Interviewer: The target is the TusC homolog from Pseudomonas aeruginosa: MSQSLLIISRQSPWSGPSAREALDIALAGGAFDLPVGMLFLDDGAFQLAPGQHPAHLQQKDLQANLQALPMFGVDDLYVSARSLRERGLAEERLALAVEVLDDQALRDLLQRYDQVITL

The starting nanobody, numbered sequentially along its chain, is: DVQLVESGGGLVQPGGSLRLSCAASGFIFERDIDGWFRQAPGKEREFIGTIYWDGEVLWYAVSEKGRFTISRDNSKNTLYLQMNSLRPEDTAVYYCARVNLGPGVGPSLYWGQGTLVTVSS

Folding the sequences together gives this model.
């Protein structure tokens, strides 16, 4: 029986390799058929901005790979509502289908996973 | 021809140690995430842990913390699993696996054939 893993992605696409690394881990977890979920938190919410956003020029491969998550069995995708609001991101305009969580739902989510890693 | 081959399995006494190897060949080395798994008779495959291509261990299954160590030697394209303080419940076939995350293409998953580890007096 495999333990479940929540991957918290907290960094923007432009703040170093962490956004890519979190995505790599999620894709590999899905490919391994492990029960994985992914939460976009804080500046990680910028990874979900529409693909034509000027700040995404160096992140074109990132957005393409984000869209691969459901294809590899990573369907449990979440984003913090507060993180979106603080960054001016509209939940109806996100580039990926994710469940938007308020702070209470986010706390509940963390309790549902056996392990949590943060990047 | 893409291949993962495990070796180093065998019979070992409780409390002993064993080092498994997983030799990778035929891969275009770029980005990958490797994992170790095991399957005891009559049980589902169990996750042990994963390591990133740069040698950073990403996580271990909680039950294996402190006894097992994953490492990688990129000069030999080989993945290792060091197992210490072995117990009879560690008896299983051990598998390595690789997810290749090549550019512009979704992940590709490869499995080795497995190597048997038996922990018995």
């Amino acid at each position: 029986m495999s333990q479940s893993l929540l991957i918290i992605s907290r960094q923007s696409p432009w703040s170093g390799p962490s956004a890519r690394e979190a995505l790599d881990i999620a894709l590999a977890g899905g490919a391994f058929d492990l029960p994985v979920g992914m939460l976009f938190l804080d500046d990680g919410a910028f990874q979900l901005a529409p693909g034509q956003h000027p700040a995404h020029l160096q992140q074109k491969d990132l957005q393409a790979n984000l869209q691969a998550l459901p294809m590899f069995g990573v369907d449990d995708l979440y984003v913090s509502a507060r993180s979106l609001r603080e960054r001016g991101l509209a939940e109806e305009r996100l580039a990926l289908a994710v469940e938007v969580l308020d702070d209470q739902a986010l706390r509940d989510l963390l309790q549902r996973y056996d392990q949590v890693i943060t990047l | 021809d893409v291949q993962l081959v495990e070796s180093g399995g065998g019979l070992v006494q409780p409390g002993g140690s064993l080092r498994l190897s997983c030799a990778a060949s035929g891969f275009i080395f770029e980005r990958d995430i490797d994992g170790w798994f095991r399957q005891a008779p009559g049980k589902e495959r169990e996750f042990i842990g994963t390591i990133y291509w740069d040698g950073e261990v990403l996580w271990y299954a909680v039950s294996e913390k402190g006894r097992f160590t994953i490492s990688r030697d990129n000069s030999k394209n080989t993945l290792y699993l060091q197992m210490n303080s072995l117990r009879p419940e560690d008896t299983a076939v051990y598998y390595c696996a690789r997810v290749n995350l090549g550019p512009g293409v979704g992940p590709s998953l490869y499995w080795g054939q497995g190597t048997l580890v038996t922990v018995s007096s």

Designer: All the structures and outcomes here come from a structural model, so they are plausible predictions that no measurement has verified.

Interviewer: What does Arg31→Lys in the binder's CDR1 do?

Designer: Computed binding stays about level, so the starting design remains the parent. Arg31 forms a salt bridge with target Asp24 but also lies near the positive target Arg20. Lysine has no lasting contact with either, and losing an attraction along with a repulsion may even out.

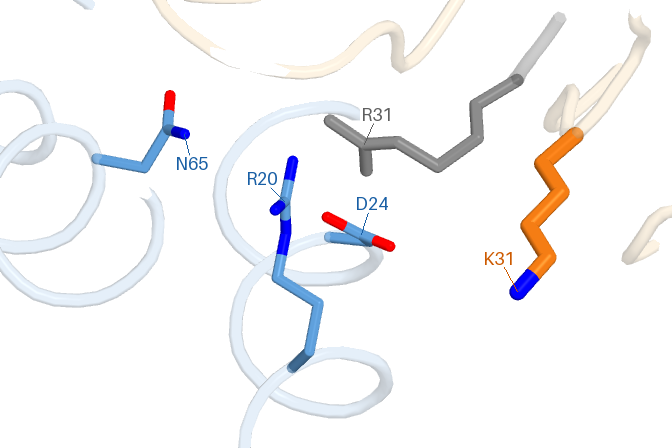
Arg31→Lys near target Arg20, Asp24 and Asn65, with the old side chain gray, the new one orange and target residues blue. These views use one predicted model apiece and draw its polar contacts as dashes; the discussion ignores those that don't recur across predictions.

Interviewer: How about Gly35→Asp, Tyr52→Phe and Ala97→Leu, one in each CDR?

Designer: That design is predicted to bind far worse and is dropped. In the parent, Gly35 grazes target Phe32 and Ala97 rests against it, while Tyr52 lies against target Glu21 and Asp24, hydrogen bonding to the latter. The mutant cannot be placed reliably. Crowding near Phe32 or losing the tyrosine hydroxyl could be responsible, but the effects cannot be separated.

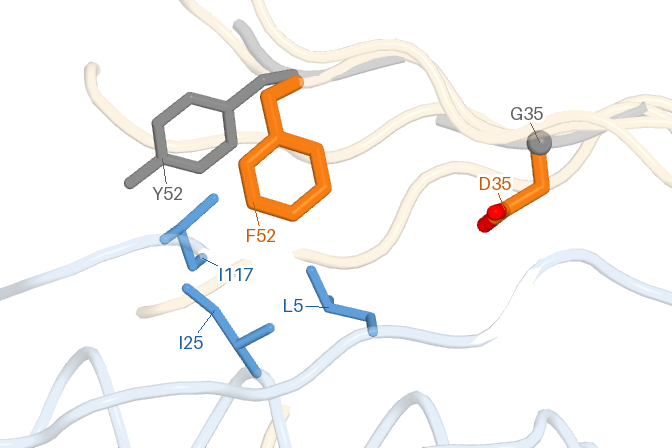
Tyr52→Phe and Gly35→Asp, with the old binder overlaid on the new pose and target Leu5, Ile25 and Ile117 drawn.

Interviewer: And Trp59→Phe in CDR2?

Designer: The modelled interaction is about as strong as before, and the parent stays. Tryptophan sits against target Leu5 and Ile25. Phenylalanine keeps both and adds target Ile117, so a smaller aromatic ring seems sufficient for this hydrophobic patch.

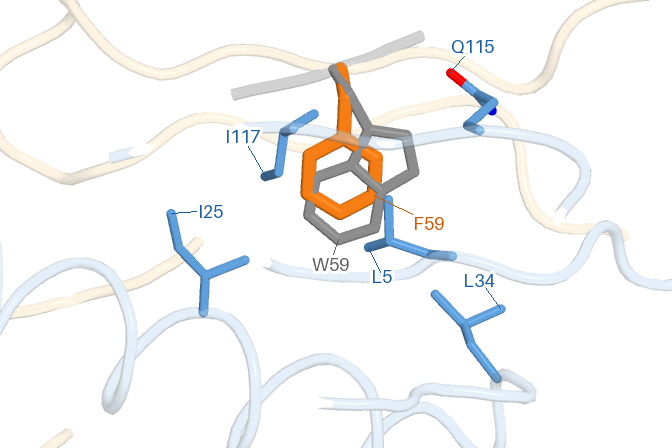
Trp59→Phe with target Leu5, Ile25, Leu34, Gln115 and Ile117.

Interviewer: What comes of Leu58→Ile in CDR2 with Leu101→Phe and Ser108→Pro in CDR3?

Designer: Predicted binding hardly moves, so none is kept. Binder position 58 loses its contact with target Ile25, position 101 keeps target Asp24 but loses Leu27, and position 108 makes no stable contact either way. New contacts elsewhere, including binder Tyr52 with target Ile25, may offset the losses.

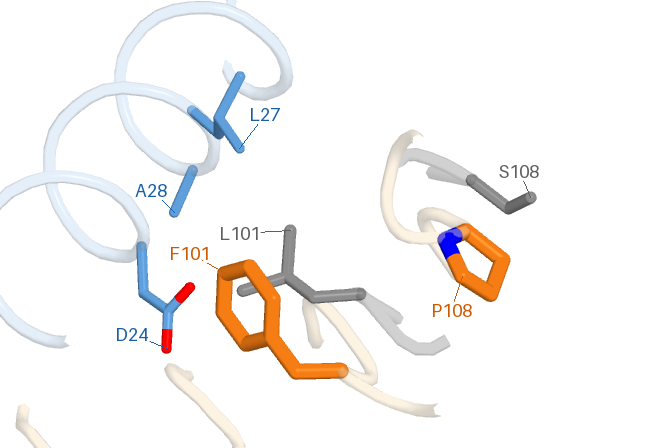
Leu101→Phe and Ser108→Pro with target Asp24, Leu27 and Ala28.

Interviewer: Back in CDR1, what about Arg31→Pro?

Designer: Computed binding is essentially unchanged, and the parent stands. Like lysine, proline gives up both the salt bridge to target Asp24 and the closeness to target Arg20. That two such different replacements are tolerated suggests the arginine contributes little on balance.

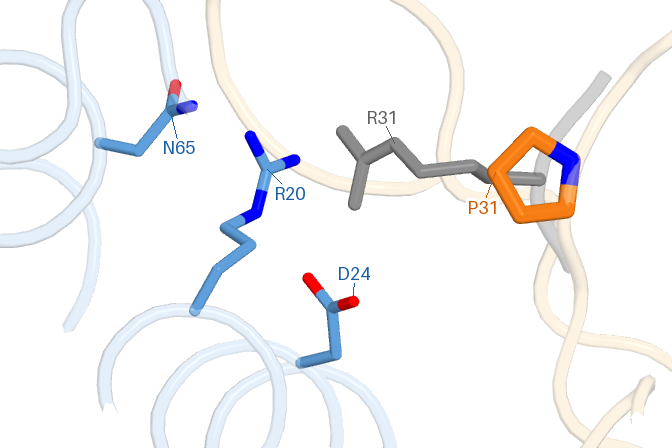
Arg31→Pro with target Arg20, Asp24 and Asn65.

Interviewer: What happens with Trp59→Thr?

Designer: The modelled interaction gets weaker, so tryptophan stays. Its ring covers target Leu5 and Ile25, whereas the threonine design has no dependable binding pose. Since phenylalanine is tolerated, a small polar side chain probably offers too little hydrophobic surface here.

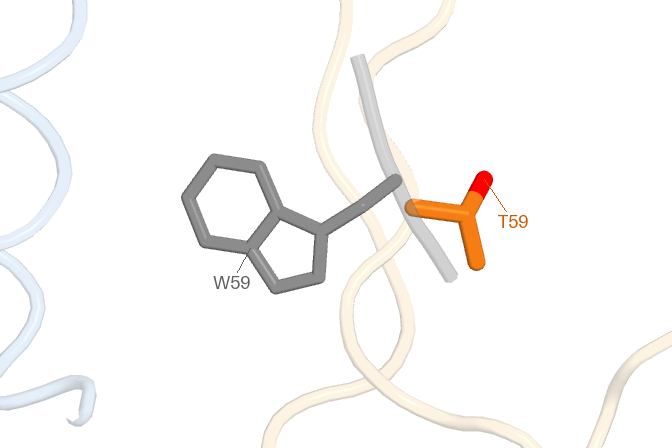
Trp59→Thr, with the old binder overlaid on the new pose and no target residue near enough to draw.

Interviewer: And Ala97→Trp in CDR3?

Designer: Computed binding goes down sharply, and the mutation is discarded. Alanine's methyl group meets target Phe32, and with tryptophan the binder's placement becomes uncertain. There is probably no room for bulk, which would also fit the earlier design containing Leu97.

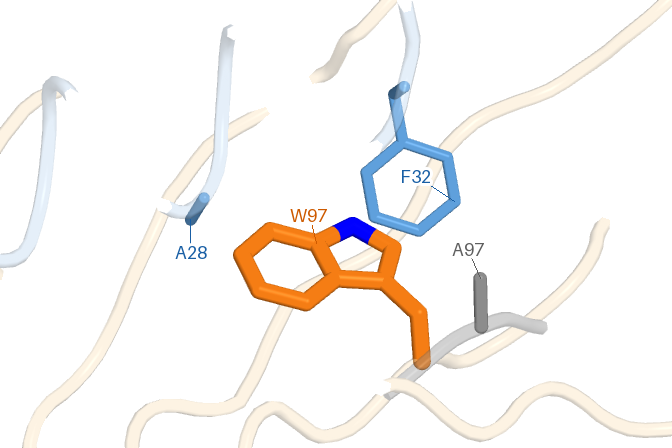
Ala97→Trp with target Ala28 and Phe32.

Interviewer: How does Leu109→Met, further along CDR3, fare?

Designer: It is predicted to bind worse, so leucine is retained. Leu109 is another of the binder residues surrounding target Phe32. Branched leucine may fit that ring better than flexible methionine does, though the new pose is too uncertain to show it.

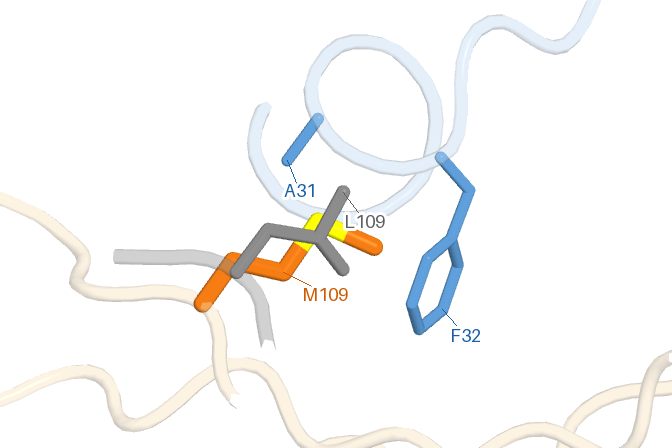
Leu109→Met with target Ala31 and Phe32.

Interviewer: What about Phe29→Ser in CDR1?

Designer: The modelled interface improves slightly, and this design becomes the parent. Neither side chain has a persistent contact with the target. Nearby, binder Arg31 gains packing against target Asp24, so the loop may settle differently, but the contacts offer no direct explanation.

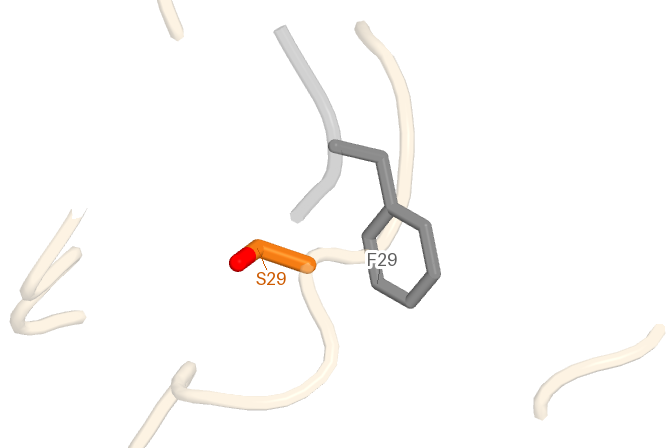
Phe29→Ser, with no target residue near enough to draw.

Interviewer: And Pro107→Ile in CDR3?

Designer: This design is predicted to bind better and takes over as parent. Proline touches target Ala31 and Phe72, while isoleucine keeps Phe72 and reaches Leu27 in place of Ala31. A branched hydrophobic side chain plausibly fits those two large nonpolar residues better. CDR2 contacts shift as well, with binder Val57 meeting target Ile25 and Leu119 as binder Leu58 leaves Ile25.

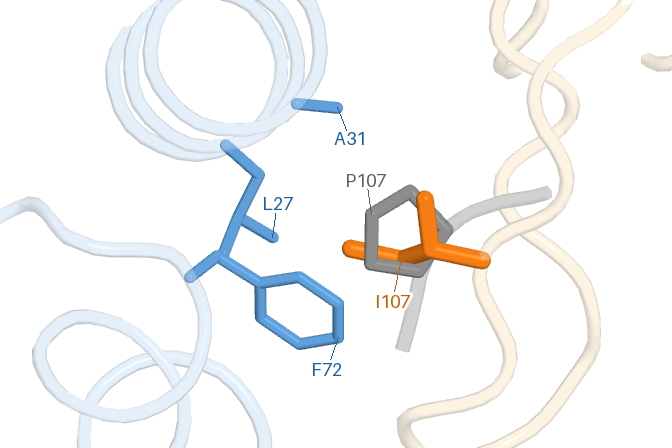
Pro107→Ile with target Leu27, Ala31 and Phe72.

Interviewer: What do Asp32→Tyr in CDR1 and Leu101→Phe in CDR3 do together?

Designer: Computed binding goes up, and both are carried forward. In the parent, Leu101 touches only target Asp24, whereas phenylalanine also reaches target Leu27. Binder position 32 has no stable contact before or after, though removing its negative charge might help near the target's acidic residues. Neither mutation can take sole credit, especially as Leu101→Phe also appears in an earlier design with no net gain.

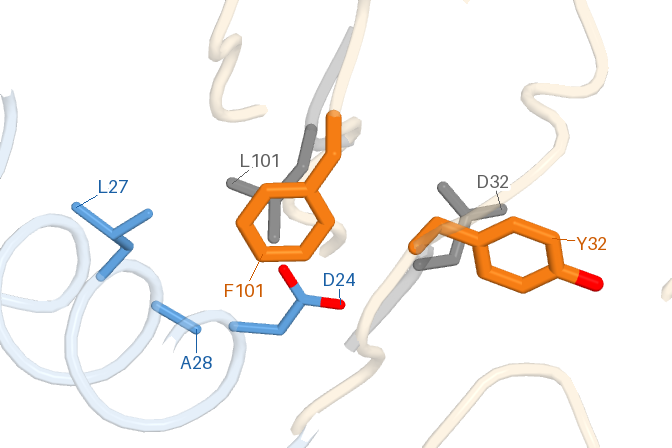
Leu101→Phe and Asp32→Tyr with target Asp24, Leu27 and Ala28.

Interviewer: How about Tyr32→Phe in CDR1, with Trp53→Phe and Glu56→Arg in CDR2?

Designer: The modelled interaction gets stronger, making this the new parent. Binder Glu56 puts a negative charge near target Glu21, and arginine replaces that repulsion with a salt bridge. Binder positions 32 and 53 make no lasting target contact in either form. The charge reversal is the likeliest explanation, although no design isolates it.

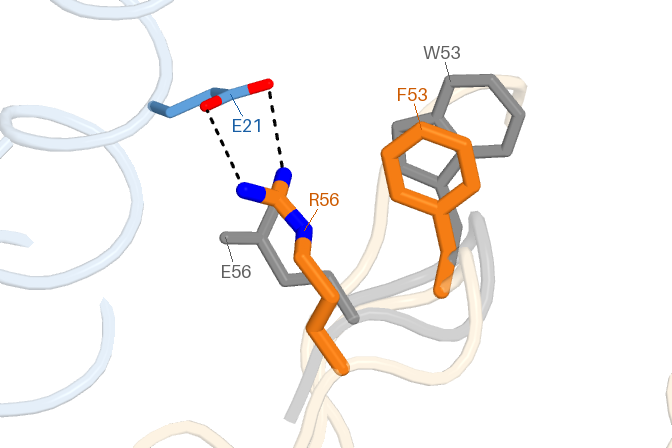
Glu56→Arg and Trp53→Phe with target Glu21.

Interviewer: What does Ile33→Val in CDR1 do?

Designer: It leaves predicted binding about the same, and the parent keeps isoleucine. Ile33 spans Asp24, Ile25 and Ala28 on a target helix, while the shorter valine reaches only Ala28. Added contacts elsewhere, such as binder Trp59 with target Gln115 and binder Val105 with target Asn65, may compensate.

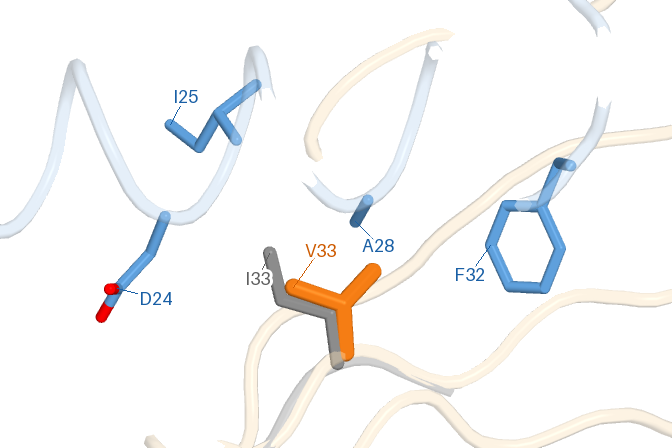
Ile33→Val with target Asp24, Ile25, Ala28 and Phe32.

Interviewer: And Gly35→Phe, Tyr52→Ile and Gly104→Lys, across the three CDRs?

Designer: The modelled interface deteriorates greatly, so the parent is unchanged. Where glycine only brushes target Phe32, the new ring presses against target Ala28, Phe32 and Leu34. Binder Ile52 loses tyrosine's contacts with target Glu21 and Asp24, including the hydrogen bond, and position 104 just skims target Asn65 either way. Bulk at 35 may displace the binder, or the lost tyrosine may matter more. Both designs that alter these two positions change them together, so the cause stays open.

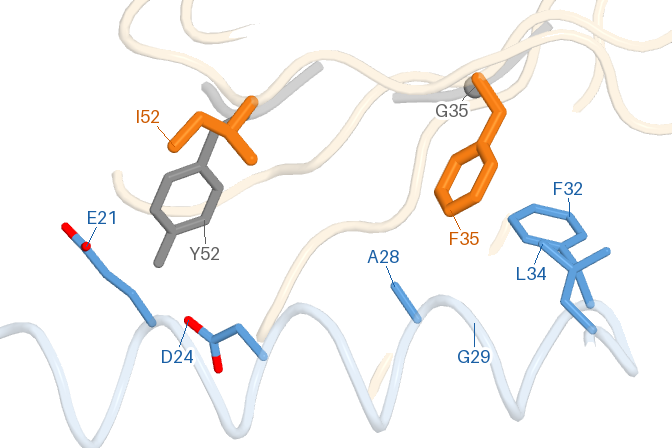
Gly35→Phe and Tyr52→Ile with target Glu21, Asp24, Ala28, Gly29, Phe32 and Leu34.

Interviewer: What about Glu30→Pro and Ile33→Val in CDR1, plus Phe53→Leu in CDR2?

Designer: That combination is predicted to bind much worse and is set aside. Valine again keeps only target Ala28, and binder positions 30 and 53 have no stable contact before or after, so the contacts do not explain the size of the drop. Because Ile33→Val alone is tolerated, the other mutations or the combination are implicated, perhaps through altered loop shape.

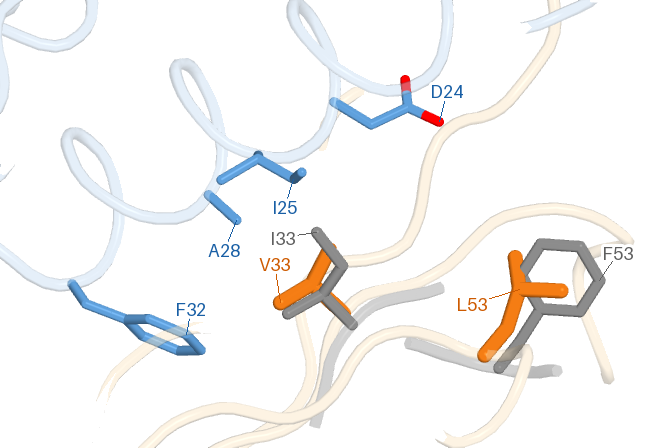
Ile33→Val and Phe53→Leu with target Asp24, Ile25, Ala28 and Phe32.

Interviewer: How does Ile33→Trp turn out?

Designer: Computed binding falls steeply, and isoleucine stays. Tryptophan still touches target Asp24, Ile25 and Ala28, and even adds a hydrogen bond to the Asp24 backbone. However, binder Thr50 loses target Phe32, binder Leu58 loses target Ile25, and binder Val62 loses target Gln115. With isoleucine and valine both accepted, the large ring probably gains its local contact at the expense of the wider fit.

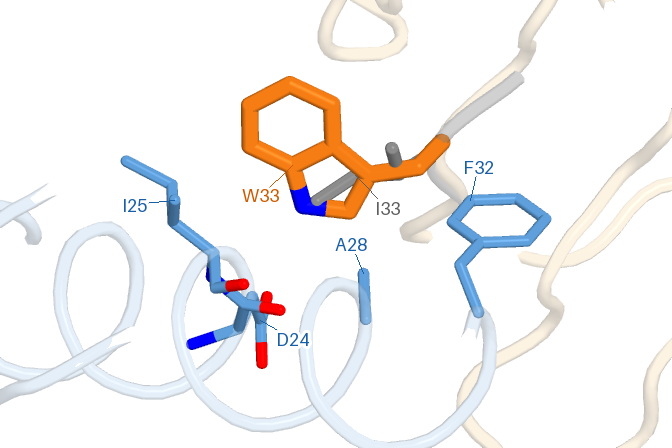
Ile33→Trp with target Asp24, Ile25, Ala28 and Phe32.

Interviewer: Which design comes out best overall?

Designer: The one carrying Phe29→Ser, Asp32→Phe, Trp53→Phe, Glu56→Arg, Leu101→Phe and Pro107→Ile relative to the start. It is predicted to bind far better than the starting nanobody, and its interface is modelled with confidence.

Its sequence is: DVQLVESGGGLVQPGGSLRLSCAASGFISERFIDGWFRQAPGKEREFIGTIYFDGRVLWYAVSEKGRFTISRDNSKNTLYLQMNSLRPEDTAVYYCARVNFGPGVGISLYWGQGTLVTVSS

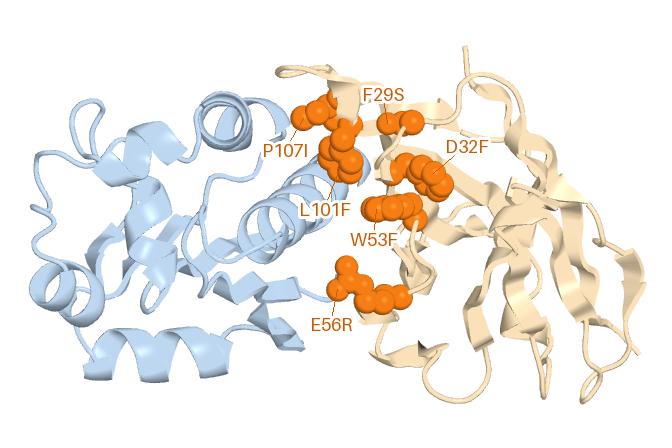
The whole final complex, with the target pale blue, the binder pale orange and side chains that differ from the start as orange spheres.

Interviewer: So what does this target want from a binder?

Designer: The predictions favor a snug, mostly hydrophobic pocket for target Phe32, formed by binder Phe37, Thr50, Ala97, Val99 and Leu109. Around it, they favor an aromatic residue at binder position 59 against target Leu5, isoleucine or valine at 33 against target Ala28, and isoleucine at 107 against target Leu27 and Phe72. Binder Phe101 also meets Leu27, though its own contribution is unresolved.

At the acidic part of the target, the favored design has binder Tyr52 hydrogen bonding to target Asp24 and binder Arg56 pairing with target Glu21. The backbones of framework residues Tyr60 and Val62 add hydrogen bonds to target Gln115 and Gln3. Binder position 31 appears tolerant despite its salt bridge.

The predictions argue against bulky side chains at binder positions 33 and 97, a small polar one at 59, and methionine at 109. Less certainly, since the evidence comes from combined mutations, they also discourage enlarging Gly35, replacing Tyr52 or leaving a negative charge at 56.